A binder for this site on a Cupriavidus DUF3562 domain-containing protein faces a mixed chemical problem. Acidic side chains lie beside loops that expose both hydrophobic residues and polar backbone, and covering the oily parts risks stripping water from the polar ones. All structures and binding effects described here come from computational prediction, and none has been measured.

Target sequence: MKHDSDEGRELEIRNVLINKWDPIGIKDVPEARDEYDSYIPAILELIERGADLDVLSSYLVWVEAERIGLPVRLAIAKEVANELLTHNRSH

Starting binder sequence: QNFRKLKKTFTRIFTKAVPKIVGGVDDRELAEEIKEEAEEEFEEALEEIIEEMEEEEEDEEGEIIVAELFKNAFYRLVDKVAKKVQKKKKKQ

Structure prediction before any mutation:
Amino acid sequence: MKHDSDEGRELEIRNVLINKWDPIGIKDVPEARDEYDSYIPAILELIERGADLDVLSSYLVWVEAERIGLPVRLAIAKEVANELLTHNRSH
Amino acid sequence: QNFRKLKKTFTRIFTKAVPKIVGGVDDRELAEEIKEEAEEEFEEALEEIIEEMEEEEEDEEGEIIVAELFKNAFYRLVDKVAKKVQKKKKKQ
């Protein structure tokens, strides 16, 4: 069941994906900012099921390689995953 | 190879972004002209990327180069469309 705080979590995740992850390089293209939105439900589900840093960063690198087609950036994916975990658990 | 995934990704982003950028132009004929020109330039960029790929090795460095070619082409074309729209909005 979705709560009012869930919309805040989605916005926080979107901001981290755009400003910290951004494998495509679209943060300066406002008309493309929705490109990462399709990954937010999976990220939320992983976090709610107790995914740790390794699991969440593995999802991000999987998206980079398999969905987008870009070279994998594991160090960045770990930094992003850590921030996602911190934001969603600091409430 | 990553080319098919990159082509699908950038075509999707380009196809969604350009109409939004030109939507700021009140003259619908002009907006369509800018959009059509951008689509032609994107197709030309894809052909240039394919030609460059034929000269690249099929290894990780080649994949990095192809990814950068897509990113550079996308940024260049989006920036070009945005500048055309800004010029037209100033004259309207």
């Amino acid at each position: 069941m979705k709560h009012d705080s869930d919309e805040g979590r989605e916005l926080e995740i979107r901001n981290v994906l755009i400003n910290k992850w951004d494998p495509i390089g679209i943060k300066d293209v406002p008309e493309a900012r929705d490109e990462y939105d399709s990954y937010i439900p999976a990220i939320l589900e992983l976090i709610e099921r107790g995914a740790d840093l390794d699991v969440l960063s593995s999802y991000l690198v999987w998206v980079e390689a398999e969905r987008i087609g870009l070279p994998v950036r594991l160090a960045i994916a770990k930094e992003v995953a850590n921030e996602l975990l911190t934001h969603n658990r600091s409430h | 190879q990553n080319f098919r995934k990159l082509k699908k990704t950038f075509t999707r982003i380009f196809t969604k972004a350009v109409p939004k950028i030109v939507g700021g132009v009140d003259d619908r004929e002009l907006a369509e002209e800018i959009k059509e020109e951008a689509e032609e330039e994107f197709e030309e960029a894809l052909e240039e990327i394919i030609e460059e790929m034929e000269e690249e090795e099929e290894d990780e460095e080649g994949e990095i180069i192809v990814a950068e070619l897509f990113k550079n082409a996308f940024y260049r074309l989006v920036d070009k469309v945005a500048k055309k729209v800004q010029k037209k909005k100033k004259k309207q």

The 92-residue minibinder meets the target through helices 1 and 3. Every mutation is in the binder, and each mutant is made from and compared with the incumbent, the best design so far.

The first mutant is T9I/K71M. In helix 1, Thr9 hydrogen-bonds to the backbone of target Ile68; in helix 3, Lys71 bonds to the backbone of target Pro23 and lies against Ile24 and Leu70. Predicted affinity falls sharply. Ile9 keeps only nonpolar contact with target Ile68, Met71 sits by target Gly25 and Ile26, and binder Lys5 loses its salt bridge to target Glu66. The combined loss of polar interactions may be responsible, though neither mutation is tested alone.

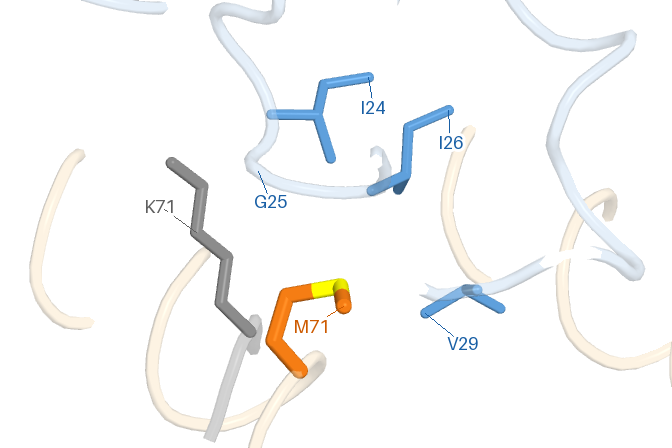
K71M near target Ile24, Gly25 and Ile26, with the old binder laid onto the new pose, the old side chain gray, the new one orange and target residues blue. Only one of the repeated predictions is pictured each time, with dashes for its possible hydrogen bonds; the discussion ignores those that don't recur across predictions.

K5R/F10I changes helix 1, where Lys5 pairs with target Glu66 and touches Gly69, and Phe10 rests on target Ile24. This is a poorer predicted binder than the start. Arg5 bonds to the Glu66 backbone instead of forming a salt bridge, while Ile10 still reaches Ile24. The missing charge pair could explain the decline, as could less complete coverage by the smaller isoleucine.

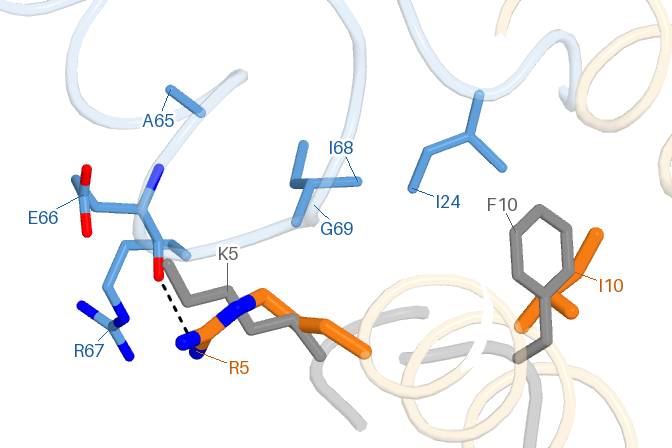
K5R/F10I with target Ile24, Glu66, Ile68 and Gly69.

In K20R/A67H, the original Lys20 of helix 1 bonds to the backbone of target Glu31 and forms a salt bridge with Asp34, while Ala67 of helix 3 touches target Pro71. Predicted affinity rises, and this mutant becomes the incumbent. Arg20 keeps the lysine's partners. His67 bonds to the backbone of target Ile24 and nestles against Ile24 and Leu70, plausibly suiting a loop that is both polar and oily. The gain comes even though binder Thr9 loses its backbone hydrogen bond in this model.

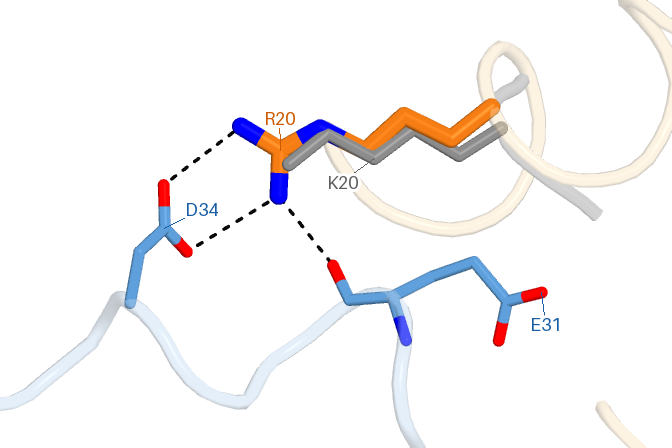
K20R beside target Glu31 and Asp34.

L6A/R20K shortens Leu6, the helix 1 contact with target Leu70, and restores lysine where Arg20 engages target Glu31 and Asp34. The pair is predicted to be harmful. Ala6 only grazes target Ile68, and binder Lys5 loses its salt bridge. Since Lys20 retains the arginine's contacts, lost hydrophobic packing is the more visible explanation, but the reversion may also contribute.

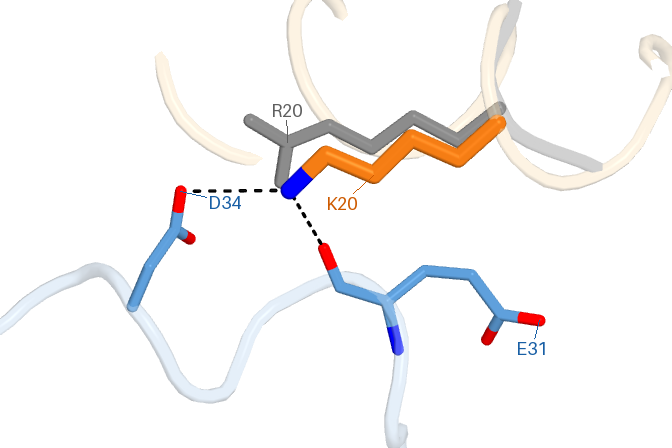
R20K beside target Glu31 and Asp34.

L6E/K71E puts glutamate in place of Leu6, which leans on target Leu70, and Lys71, now only brushing target Ile24 and Gly25. The result is a far poorer predicted binder, with no reliable placement on the target. New contacts therefore cannot be read, but carboxylates would probably be costly to bury against hydrophobic loops at an already acidic site.

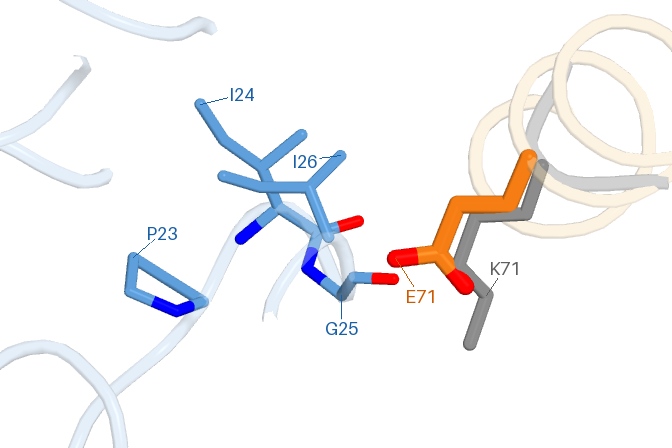
K71E near target Pro23, Ile24 and Gly25, with the mutant laid onto the incumbent's pose.

R20L/K71W replaces Arg20, the partner of target Glu31 and Asp34, along with Lys71 at the fringe of target Ile24 and Gly25. Predicted affinity falls steeply, and the docking arrangement is uncertain. Leucine can supply neither the arginine's side-chain hydrogen bond nor its salt bridge, a plausible cause, although the bulk of tryptophan could matter too.

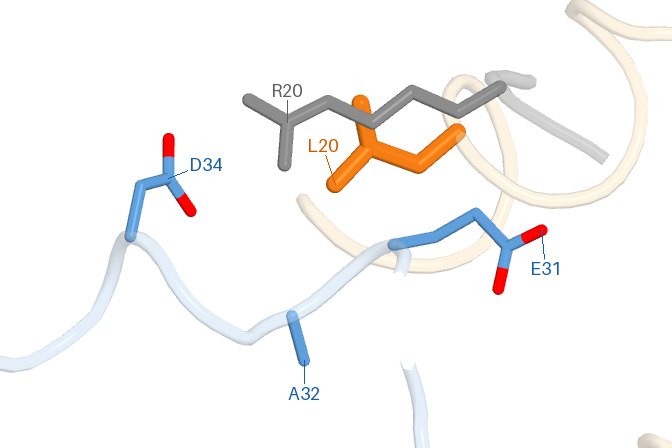
R20L near target Glu31, Ala32 and Asp34, overlaid on the incumbent's pose.

L6I/A17V alters Leu6, against target Leu70, and Ala17, farther along helix 1 and scarcely reaching target Glu31. The combination is predicted to be helpful, and both mutations are carried forward. Ile6 keeps the Leu70 contact, Val17 fits against target Glu31 and Ala32, and binder Lys16 gains a salt bridge to target Asp34, although binder Lys5 loses its own. Valine may fill space that alanine leaves empty, but its share cannot be separated from isoleucine's.

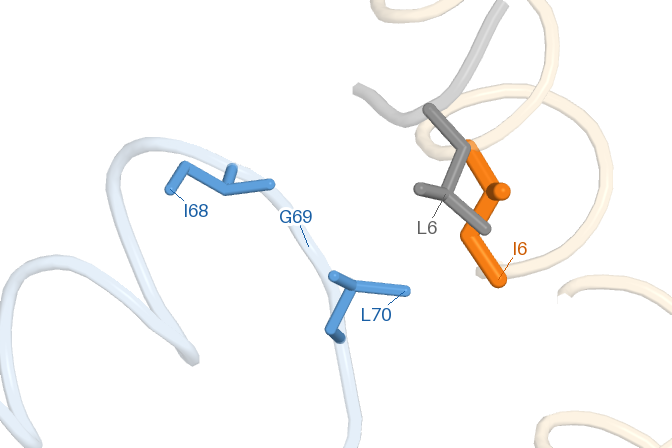
L6I with target Ile68, Gly69 and Leu70.

I6F/Y75M involves Ile6, on target Leu70, and Tyr75 of helix 3, which bonds to the backbone of target Gly25 and Asp28 and also covers Val29. Predicted affinity falls. Phe6 spreads across target Gly69, Leu70 and Pro71, whereas Met75 retains only Val29. Broader packing at one end apparently fails to repay the loss of the tyrosine's ring and hydroxyl at the other.

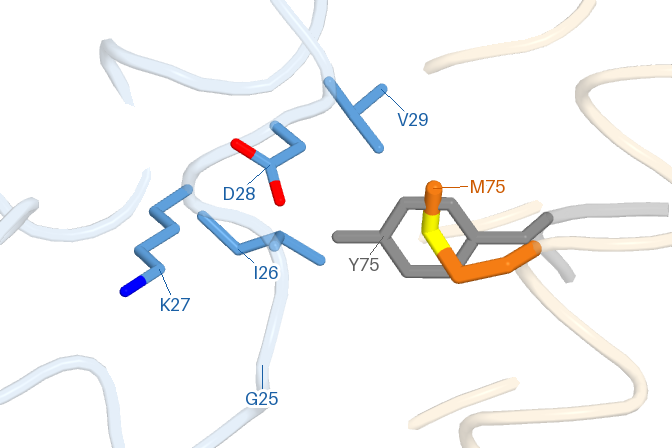
Y75M beside the target loop from Gly25 to Val29.

R20K/E60I/Y75P changes Arg20 at target Glu31 and Asp34, Glu60 of helix 3 at target Pro71, and Tyr75 at target Gly25, Asp28 and Val29. Together they are predicted to be very harmful. Lys20 preserves its contacts, but Ile60 has no stable partner, Pro75 hardly reaches the loop, and binder His67 lets go of target Ile24. Proline lacks a backbone NH and may distort helix 3, on top of removing the tyrosine's interactions.

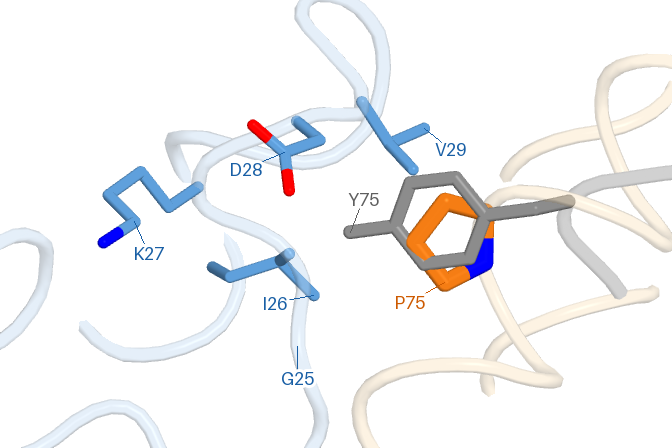
Y75P with target Gly25, Asp28 and Val29.

With F10M/R20Y, the residues replaced are Phe10, over target Ile24, and Arg20, bonded to target Glu31 and Asp34. This mutant is a much poorer predicted binder and yields no trustworthy model of the complex. Chemistry suggests that neutral tyrosine cannot replace the charge pair, and that flexible methionine may cover Ile24 less well than a ring.

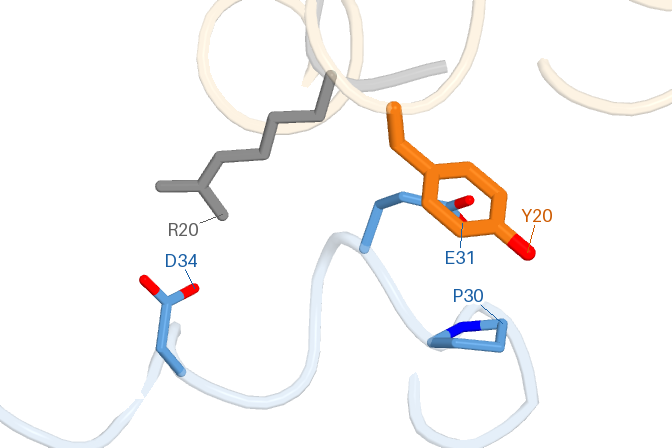
R20Y near target Pro30, Glu31 and Asp34, superimposed on the incumbent's pose.

N2S/I64M changes Asn2, in the binder's opening loop and just touching target Gly69, and Ile64 of helix 3, which skims target Pro71. Predicted affinity is essentially unchanged, so the incumbent stays. Ser2 remains marginal, while Met64 makes fuller contact with Pro71. Extra packing at this edge seems to be worth little.

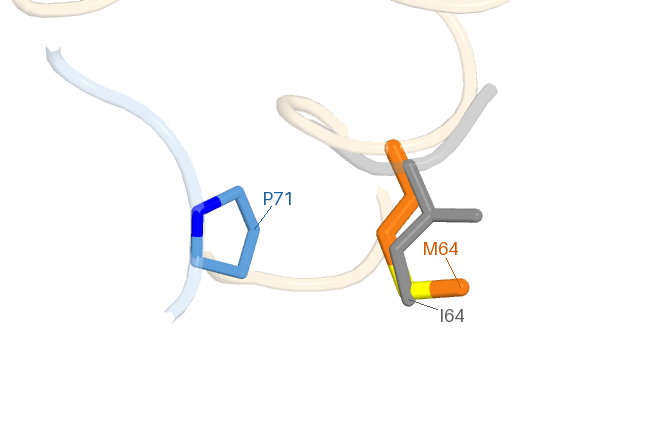
I64M next to target Pro71.

In I13V/E60M, Ile13 of helix 1 starts out against target Ile24 and Glu35, and Glu60 against target Pro71. The pair is predicted to be harmless but brings no clear gain and is not kept. Val13 holds only Glu35, Met60 still meets Pro71, and binder His67 loses its packing against target Ile24. The contact at position 60 probably does not depend on charge.

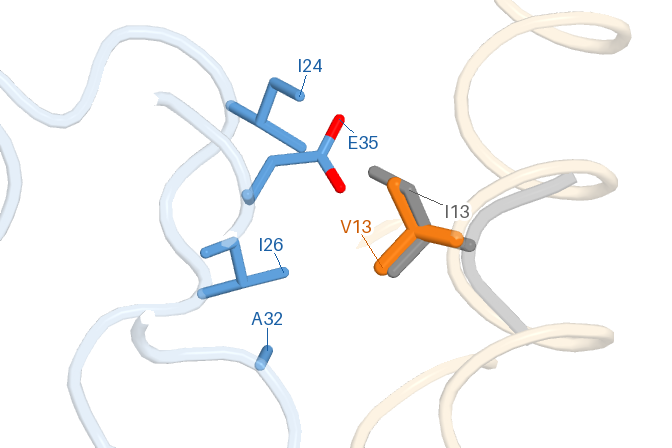
I13V among target Ile24, Ile26, Ala32 and Glu35.

I13V/F74N again trims Ile13 beside target Ile24 and Glu35, and also replaces Phe74, which extends from helix 3 onto target Ile26 and Val29. There is a large fall in predicted affinity. Asn74 bonds to the backbone of target Ile24, but the ring's contacts vanish, and Ile24 loses its packing with binder Phe10 and its bond with binder His67. Because I13V is tolerated in the preceding mutant, F74N is the likelier cause, perhaps by uncovering a hydrophobic patch.

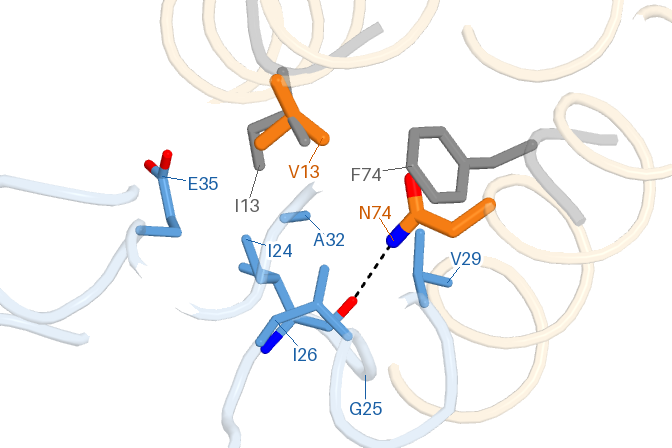
I13V/F74N with target Ile24, Ile26, Val29 and Glu35.

N2R/I13V/I21L alters Asn2, on the margin of target Gly69; Ile13, against target Ile24 and Glu35; and Ile21 of helix 1, against target Glu31. This is a better predicted binder and takes over as incumbent. Arg2 has no lasting contact, Val13 touches Glu35, and Leu21 stays on Glu31, which hardly explains the gain. The effect may be indirect: binder Lys5 regains its salt bridge to target Glu66, binder His67 adds a bond to the backbone of target Pro23, and extra positive charge may suit the acidic site.

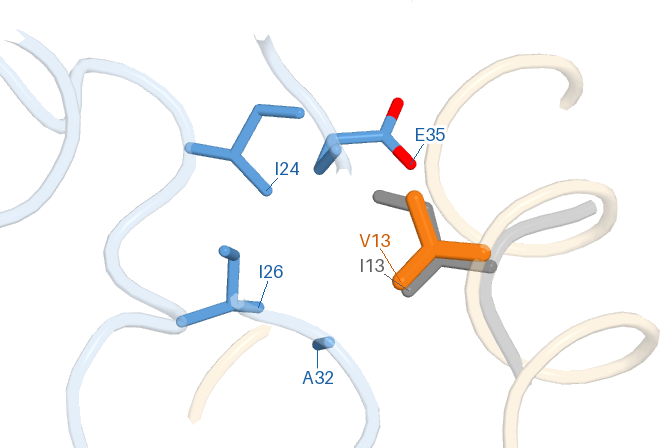
I13V shown with target Ile24, Ala32 and Glu35.

V17K/H67F replaces Val17, seated on target Glu31 and Ala32, and His67, which bonds to the backbone of target Pro23 and Ile24 and touches Leu70. The changes are predicted to be strongly harmful. Lys17 pairs with Glu31, but binder Arg20 loses its hydrogen bond and salt bridge. Phe67 contacts target Ile24 and Leu70 without bonding to the backbone. Lysine may displace the nearby arginine, and phenylalanine lacks histidine's polar nitrogens; either could be costly.

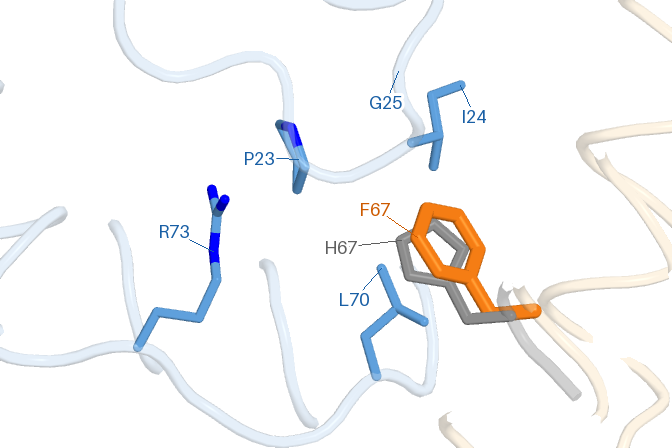
H67F with target Pro23, Ile24 and Leu70.

R20M/I64T exchanges Arg20, linked to target Glu31 and Asp34, and Ile64, in glancing contact with target Pro71. Predicted affinity falls a long way, and the binder cannot be placed with confidence. Position 64 has tolerated methionine, so suspicion rests mainly on the lost charge at position 20, though threonine could also weaken helix 3.

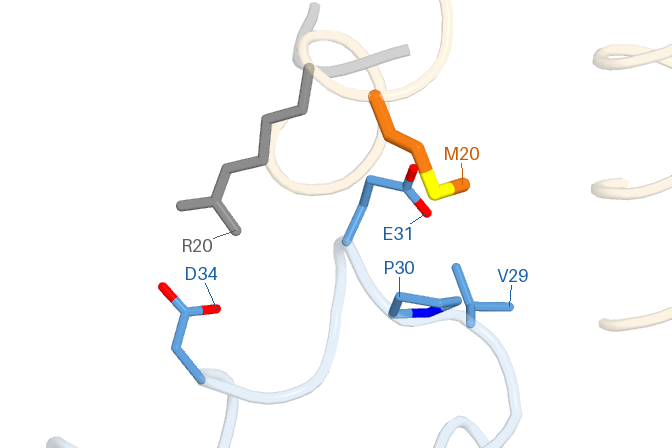
R20M near target Glu31 and Asp34, laid onto the incumbent's pose.

T9F/R12K/V78L spans both contact helices. In the incumbent, Thr9 touches target Ile24 and again bonds to the Ile68 backbone, Arg12 pairs with target Glu35, and Val78 meets target Val29. The mutant is a poorer predicted binder. Lys12 and Leu78 keep those partners, while Phe9 trades the hydrogen bond for wider packing over target Ile24, Glu35 and Ile68. Binder His67, Phe74 and Tyr75 all lose some contact, suggesting that added bulk unsettles helix 3.

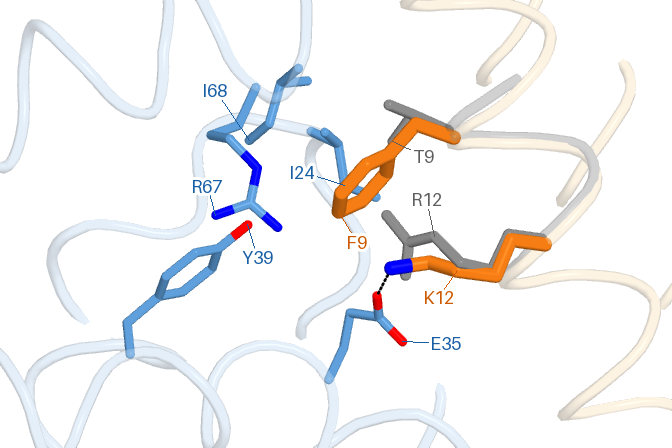
T9F/R12K with target Ile24, Glu35 and Ile68.

F10M/E60D/Y75H changes Phe10 on target Ile24, Glu60 on target Pro71, and Tyr75 on target Gly25, Asp28 and Val29. Predicted affinity falls heavily. Met10 and Asp60 make no consistent contact, and His75 keeps only the bond to the Gly25 backbone. The smaller side chains probably fall short of their partners, though the loss cannot be assigned to any one of them.

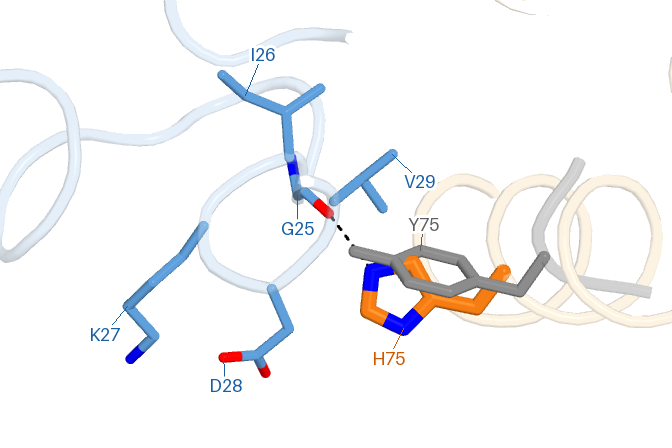
Y75H alongside target Gly25, Asp28 and Val29.

The best design overall is N2R/L6I/I13V/A17V/K20R/I21L/A67H, a far better predicted binder than the start, with a confidently modelled interface.

Final binder sequence: QRFRKIKKTFTRVFTKVVPRLVGGVDDRELAEEIKEEAEEEFEEALEEIIEEMEEEEEDEEGEIIVHELFKNAFYRLVDKVAKKVQKKKKKQ

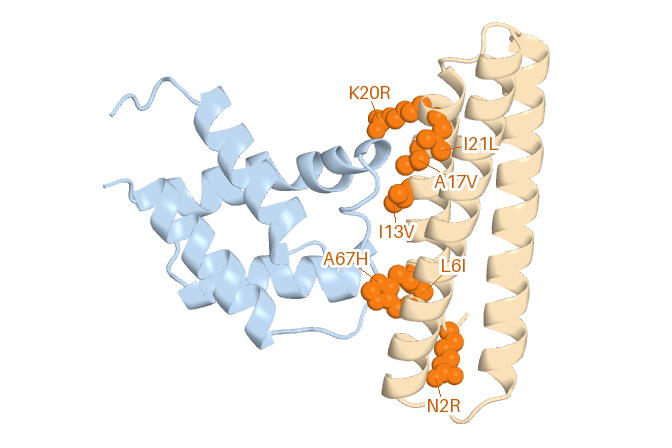
The whole final complex, with the target pale blue, the binder pale orange and side chains that differ from the start as orange spheres.

The predictions favor a binder that answers each part of this site in its own chemistry, although the mutations come in groups and individual roles remain inferences. Along helix 1, positive side chains face the target's acids: Lys5 meets Glu66, Arg12 and Lys16 serve the Asp34 and Glu35 patch, and Arg20 reaches both Asp34 and the Glu31 backbone. Between them, the favored binder residues are aliphatic at positions 6, 13, 17 and 21, phenylalanine at 10, and a small, hydrogen-bonding threonine at 9.

On helix 3, the models favor rings that both pack and bond to the target's loop backbone, His67 and Tyr75, with nonpolar Phe74 and Val78 covering the patch formed by target Ile26 and Val29. Binder positions 2, 60 and 64 appear more permissive.

Predicted affinity is lower in every mutant that removes the charge at binder position 20, replaces Lys71, or gives up Phe10, His67, Phe74 or Tyr75. Acids facing the hydrophobic loops and proline within helix 3 also look best avoided, as does extra packing gained at the expense of hydrogen bonds to the target's backbone.